The starting design is a helical minibinder that rests its second and third helices on a DUF4440 domain-containing protein from Actinomycetes, its target, and tucks its C-terminal tail among the target's aromatic residues. Every structure and outcome here is a model's prediction rather than an experimental result.

Target sequence: MAATPSLDTGDTAALRAVPQHIVEAWAEHDADRFAEVFTENATLILPGDVFLTSREEIRAFMREAYSGAFKGTRVTGEPVSVRLLGPGVAALVTRGGVLAPGDTEPAPARAIRATWVLVKEGADWRIASYQNTPIAAA

Starting binder: SDDDSEDDSEFRAYMREAVADMTFSQLMKLYAYAKKRVADNGDDEIAKKEIKVLEEIMKEKAKYMFF

In silico complex, binder last:
Amino acid sequence: MAATPSLDTGDTAALRAVPQHIVEAWAEHDADRFAEVFTENATLILPGDVFLTSREEIRAFMREAYSGAFKGTRVTGEPVSVRLLGPGVAALVTRGGVLAPGDTEPAPARAIRATWVLVKEGADWRIASYQNTPIAAA
Amino acid sequence: SDDDSEDDSEFRAYMREAVADMTFSQLMKLYAYAKKRVADNGDDEIAKKEIKVLEEIMKEKAKYMFF
């Protein structure tokens, strides 16, 4: 006999809010706020062989990127699905990407799909692993 | 900068050829190194030009990286 775990209203809201925390940190180019959404030993994988393996690596990378490569950009990530993987562990899928000035959605050529592995640490859900891939053909 | 002289155009072309097959991760390392060179010597005009061109290149690539 097995019961399928279900999300309660509080967990669902908290899980779906994690992408918004990233979007808000990004809008302010706040590398510290960005990094705090991740667990201490989180992994972050982005196109172009970006592979970061700790909150502190993520913080340093984003601080550098916000001063240059990511400067002036905004991002979005809309939750598509969320699923419990076990106690205090969830998988969240988003569709998002980099926004052109004035847009509320990424251009089709820039759209990405991402998987977020989220873990509950105390009252907070944090990112343990993030990876994305382009939707459009290369 | 607002200085798009022929010298800057030649430097930009040189840099783009030199880094043409580098990944974003490799470009970020070069960028960090160039910024350190300027921090160590504020008169390093070559490093300042490298920073500018690397930012252009990385911004082009960053369009396809996120969330």

The binder's second helix runs from the target's Gly48 loop to its Glu64. The third passes target Ala69, Phe70 and Arg110, and leads into the binder's Phe66 and Phe67. Each variant mutates the binder and is compared with the reference, the best design so far.

We begin with methionine 28 to tyrosine, in the second helix, where the methionine lies against target Phe61, Glu64 and Ala65. The predicted result is a loss of binding relative to the reference. Tyrosine keeps Phe61 and Glu64 but gives up Ala65, and binder Lys35 loses its hydrogen bond to target Ser67. A flexible chain probably follows this helical surface better than a rigid ring.

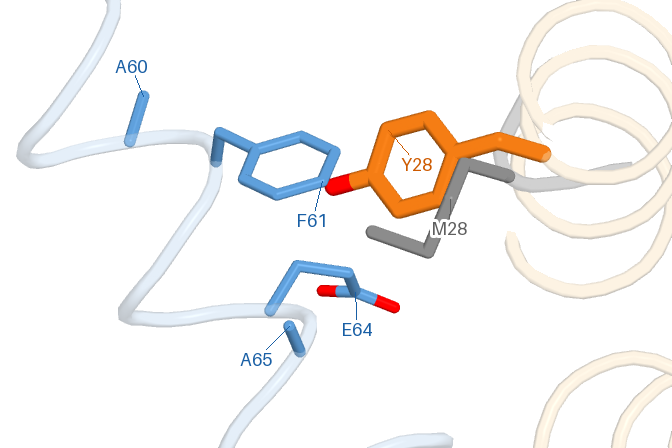
Methionine 28 to tyrosine beside target Phe61, Glu64 and Ala65, with the old side chain in gray, the new one in orange and the target's residues in blue. The close-ups each come from a single predicted structure, whose polar contacts are dashed; the text follows the consensus of the predictions, so the two can differ.

Glutamate 55 to asparagine changes a third-helix residue that touches target Gly68. No change in affinity is predicted. Asparagine keeps that contact and hydrogen-bonds to the backbone of target Ala69, while binder Tyr31 bonds to target Ser67. Such bonds may only replace ones made with water.

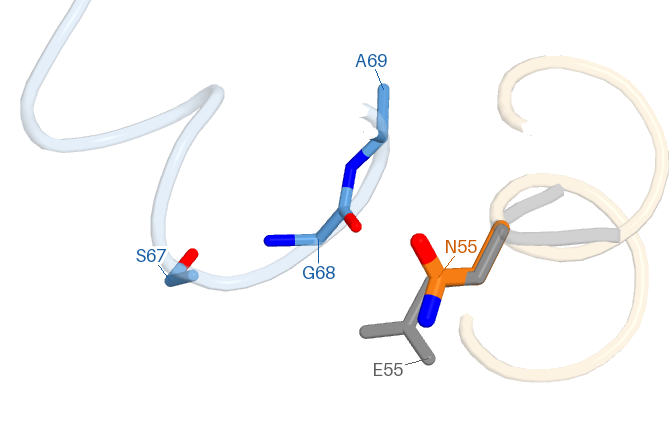
Glutamate 55 to asparagine, with target Ser67, Gly68 and Ala69.

Lysine 35 to asparagine replaces a second-helix residue that forms a salt bridge with target Glu64 and a hydrogen bond with Ser67. The binder is expected to bind about as well as before. Asparagine makes only a hydrogen bond to Glu64, so the charge pair seems dispensable.

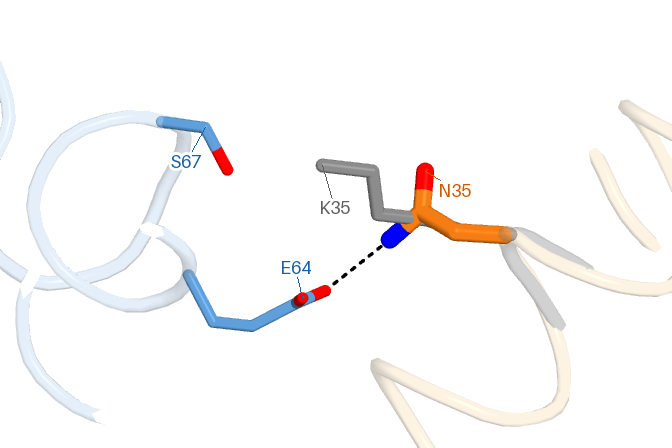
Lysine 35 to asparagine, with target Glu64 and Ser67.

Lysine 63 to leucine falls in the third helix, where the lysine lies against target Arg110, positive charge beside positive charge. Modelled binding shows a gain, and this becomes the reference. Leucine still touches Arg110 and also reaches target Ala100, while the tail phenylalanines shift their contacts. The likely benefit is that repulsion gives way to nonpolar packing.

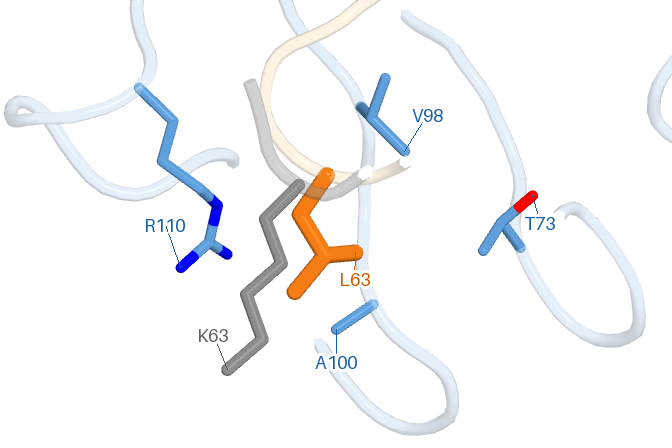
Lysine 63 to leucine, with target Val98, Ala100 and Arg110.

Threonine 23 to asparagine sits in the loop before the second helix, where threonine touches target Gly48 and Asp49. Predicted affinity is unchanged. Asparagine retains only Gly48, suggesting that the Asp49 contact contributes little.

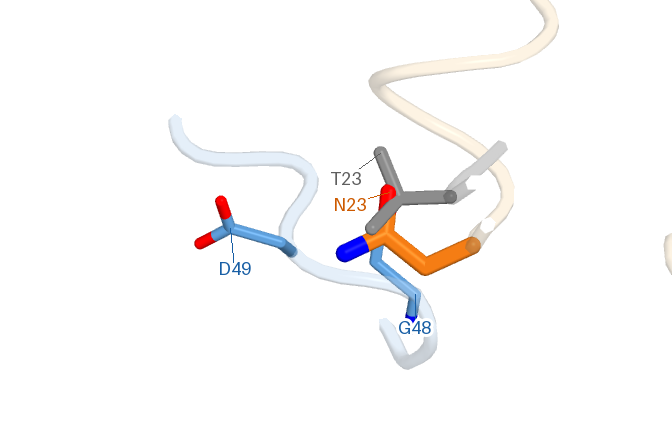
Threonine 23 to asparagine, with target Gly48 and Asp49.

One variant combines methionine 58 to leucine, lysine 59 to glutamine and phenylalanine 66 to glycine. The old third-helix residues both touch target Ala69, and Phe66 now lies among target Trp26, Phe34, Leu44, Leu46 and Tyr130. The binder is expected to bind better, and all three mutations are carried forward. Leu58 and Gln59 stay on Ala69, with Gln59 adding a hydrogen bond to the backbone of target Gly68. Gly66 only grazes the target, but binder Phe67 takes over Trp26 and Phe34. Perhaps the two rings were competing for one pocket, though no single mutation can be credited.

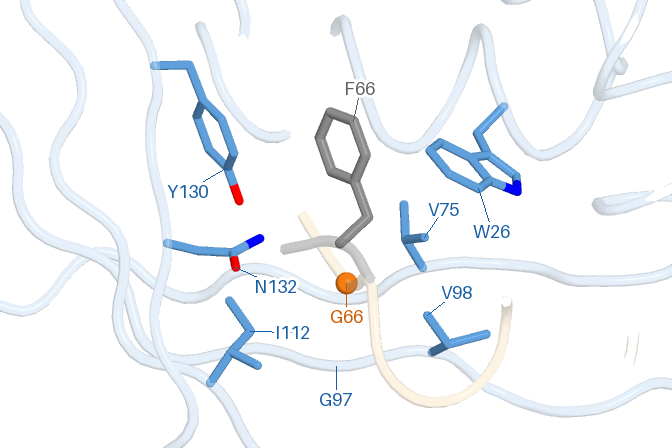
Phenylalanine 66 to glycine, with target Trp26, Val75, Ile112 and Tyr130.

Phenylalanine 24 to isoleucine comes at the start of the second helix, where the ring touches target Gly48, Val50, Phe61, Ala69 and Phe70. The computed result is a large loss of binding. The backbone hydrogen bond to Gly48 survives, but isoleucine reaches only Gly48 and Val50. Being hydrophobic is apparently not enough without the size and flat face of the ring.

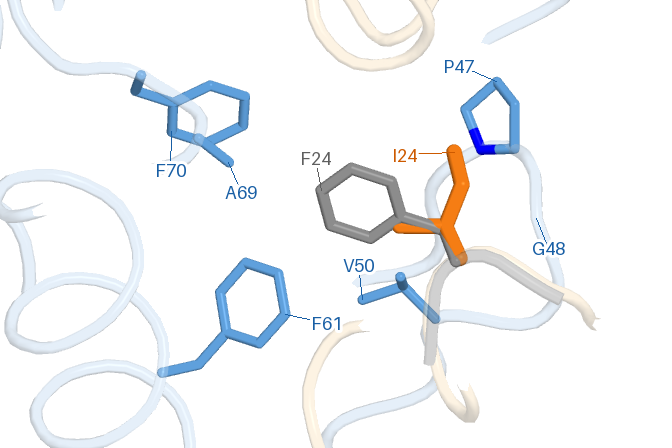
Phenylalanine 24 to isoleucine, with target Gly48, Val50, Phe61, Ala69 and Phe70.

Phenylalanine 24 to methionine is tried with serine 25 to arginine and leucine 63 to isoleucine. Next to the ring's pocket, Ser25 touches target Asp49 and bonds backbone to backbone with Gly48, while Leu63 covers target Ala100 and Arg110. Predicted affinity falls sharply. Met24 touches only Gly48, Arg25 forms no salt bridge with Asp49, and Ile63 loses Ala100. Binder Lys35 and Gln59 also lose their polar bonds. The missing ring is the likeliest cause, given the preceding variant, but it is not isolated here.

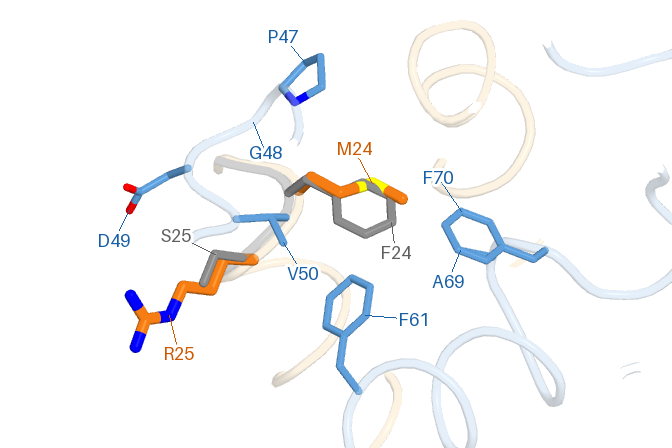
Phenylalanine 24 to methionine and serine 25 to arginine, with target Gly48, Asp49, Phe61 and Phe70.

Leucine 58 to arginine alters a third-helix contact with target Ala69. The binder is expected to bind worse. Arginine keeps Ala69 and forms a salt bridge with target Glu64, but binder Lys35 and Met28 lose their hold on that glutamate. The new bridge seems merely to replace the old one while disturbing nearby packing.

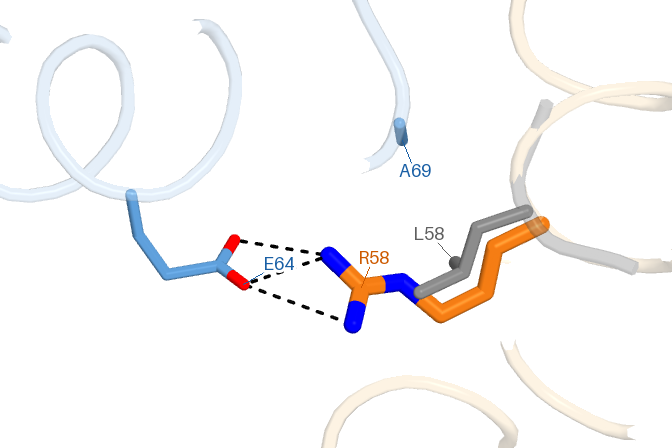
Leucine 58 to arginine, with target Glu64 and Ala69.

Alanine 62 to leucine enlarges a third-helix residue resting on target Phe70. Modelled binding is weaker than the reference's. Leucine keeps Phe70 and its backbone bonds to target Arg110, yet binder Phe24 loses target Phe61 and Ala69, and binder Leu63 loses target Ala100. The extra bulk probably pushes better contacts apart.

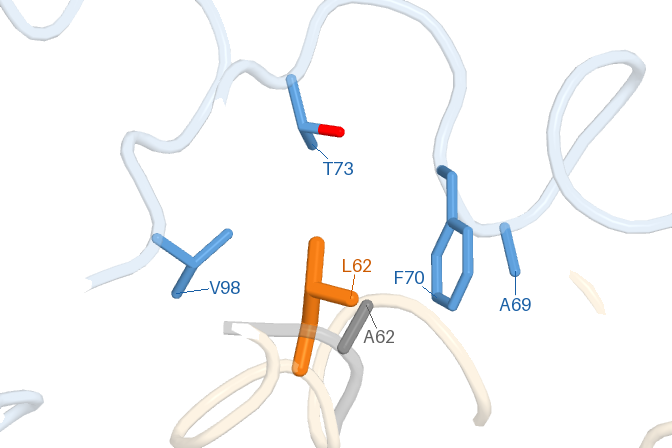
Alanine 62 to leucine, with target Ala69, Phe70, Thr73 and Val98.

Phenylalanine 24 to tryptophan is combined with methionine 65 to phenylalanine and phenylalanine 67 to histidine. Phe24 occupies its site by target Phe61 and Phe70, Met65 covers target Leu46, Pro47 and Phe70, and Phe67 sits in a pocket that includes target Trp26, Phe34, Trp116 and Tyr130. The prediction is a large loss of affinity. The binder has no reliable placement, so there are no new contacts to interpret. Crowding by the larger side chains or burial of the polar histidine could each contribute.

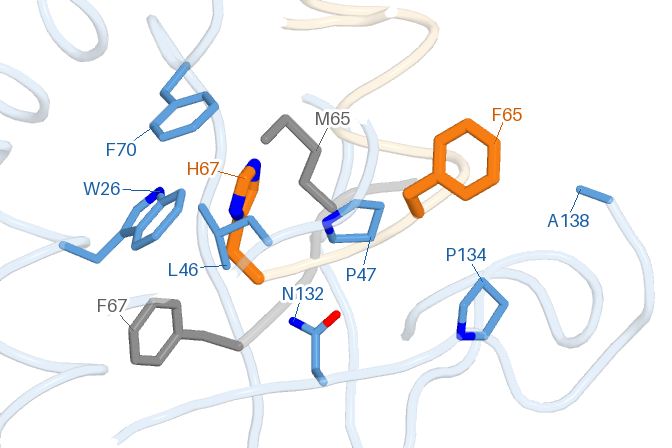
Phenylalanine 67 to histidine and methionine 65 to phenylalanine, with target Trp26, Leu46, Pro47 and Phe70.

Serine 25 to aspartate changes the second-helix residue beside target Gly48 and Asp49. Expected binding is about the same. The backbone bond to Gly48 persists and aspartate also touches target Val50, while binder Thr23 gains a hydrogen bond to Gly48. These gains may offset having a negative charge next to Asp49.

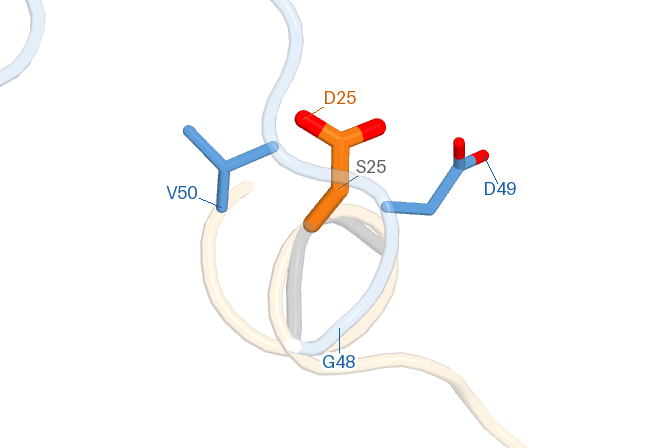
Serine 25 to aspartate, with target Gly48, Asp49 and Val50.

Alanine 18 to lysine, alanine 32 to valine and tyrosine 64 to lysine come together. Ala18, in the first helix, has no lasting target contact, Ala32 grazes target Glu64, and binder Tyr64 leans on target Arg110. Computed binding is on a par with the reference. Lys18 stays clear of the target, Val32 rests on Glu64, and Lys64 leaves Arg110 and just brushes target Pro47. These positions look peripheral, although opposing effects could cancel.

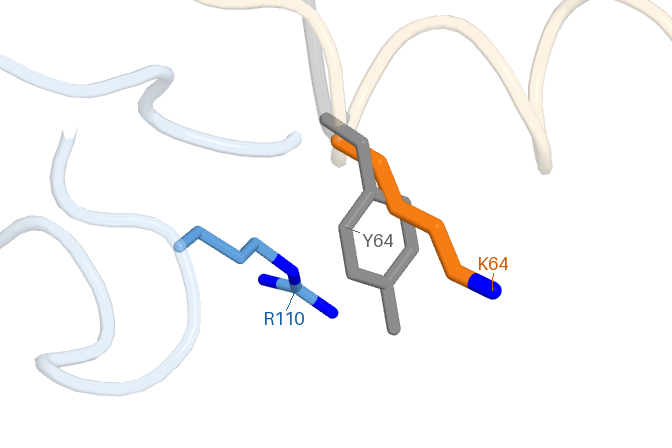
Tyrosine 64 to lysine, with target Arg110.

Tyrosine 31 to leucine replaces a second-helix ring lying on target Glu64. No change in affinity is predicted. Leucine hardly reaches the glutamate, which suggests that the tyrosine's contact is worth little.

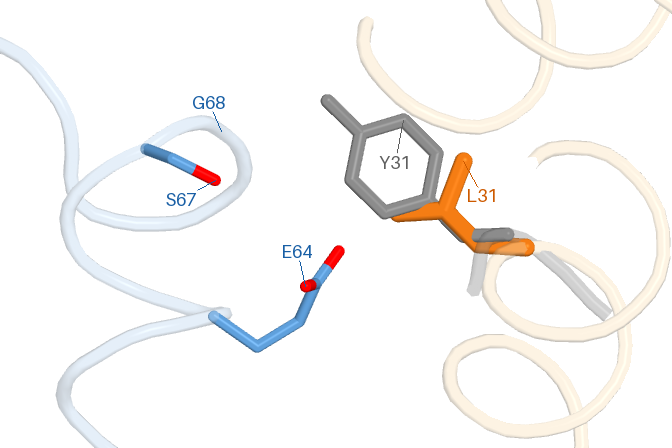
Tyrosine 31 to leucine, with target Glu64, Ser67 and Gly68.

Tyrosine 31 to tryptophan replaces the same ring on target Glu64. The binder is expected to bind better, and this becomes the reference. Tryptophan keeps Glu64 and extends over target Ser67 and Gly68. Its broad indole probably covers surface that neither tyrosine nor leucine spans.

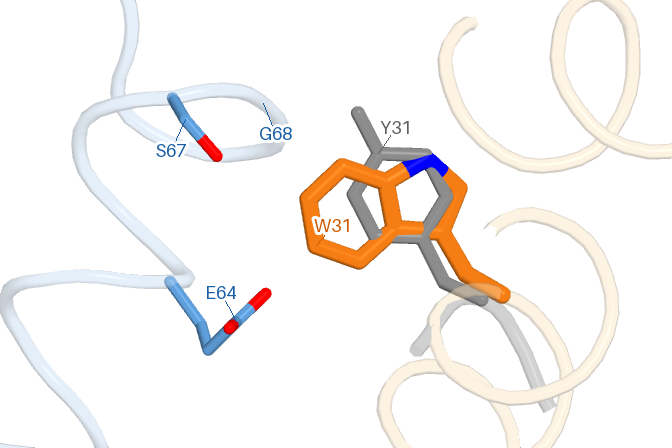
Tyrosine 31 to tryptophan, with target Glu64, Ser67 and Gly68.

Serine 25 to threonine is tried with leucine 63 to isoleucine and phenylalanine 67 to leucine. Ser25 adjoins target Gly48 and Asp49, Leu63 covers target Ala100 and Arg110, and Phe67 fills the aromatic pocket. Modelled binding shows a loss. Thr25 adds hydrogen bonds to the target backbone from Gly48 to Val50, and Ile63 trades Ala100 for Val98. Leu67 keeps target Ile22, Trp26, Phe34 and Tyr130 but misses Phe38, Leu44, Leu46, Val75 and Trp116. An underfilled pocket is a plausible cause, though the other mutations may share responsibility.

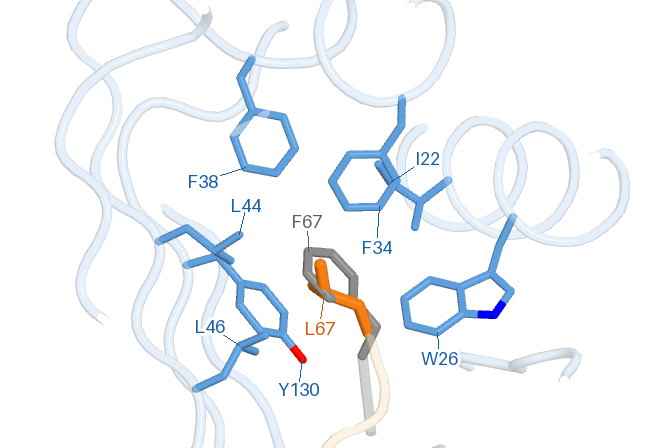
Phenylalanine 67 to leucine, with target Ile22, Trp26, Phe34, Phe38, Leu44, Leu46 and Tyr130.

The best design overall carries Trp31, Leu58, Gln59, Leu63 and Gly66. It is predicted to bind far better than the starting design, with a confidently modelled interface.

Final binder: SDDDSEDDSEFRAYMREAVADMTFSQLMKLWAYAKKRVADNGDDEIAKKEIKVLEEILQEKALYMGF

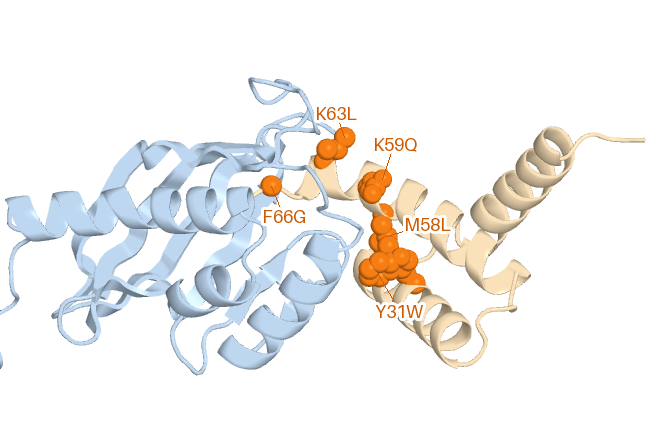
The whole final complex, with the target in pale blue, the binder in pale orange and the side chains that differ from the start as orange spheres.

For this target, the predictions favor two well-seated phenylalanines. Binder Phe24 lies against target Phe61 and Phe70, with the binder backbone bonded to target Gly48. Binder Phe67 fills the pocket around target Trp26 and Trp116 and follows a glycine, although both of those tail positions were tested only alongside other mutations. Around these anchors, the binder does best with a flexible methionine at 28, a broad tryptophan at 31, a small alanine at 62 and a nonpolar leucine at 63 against target Arg110. Leu58, Gln59 and Met65 complete the packing along the third helix, while polar swaps at binder positions 23, 25, 35 and 55 make little predicted difference. The predictions argue against aliphatic replacements for the anchor rings, tyrosine at 28, bulk at 62, positive charge at 63, and an arginine at 58 that competes for target Glu64.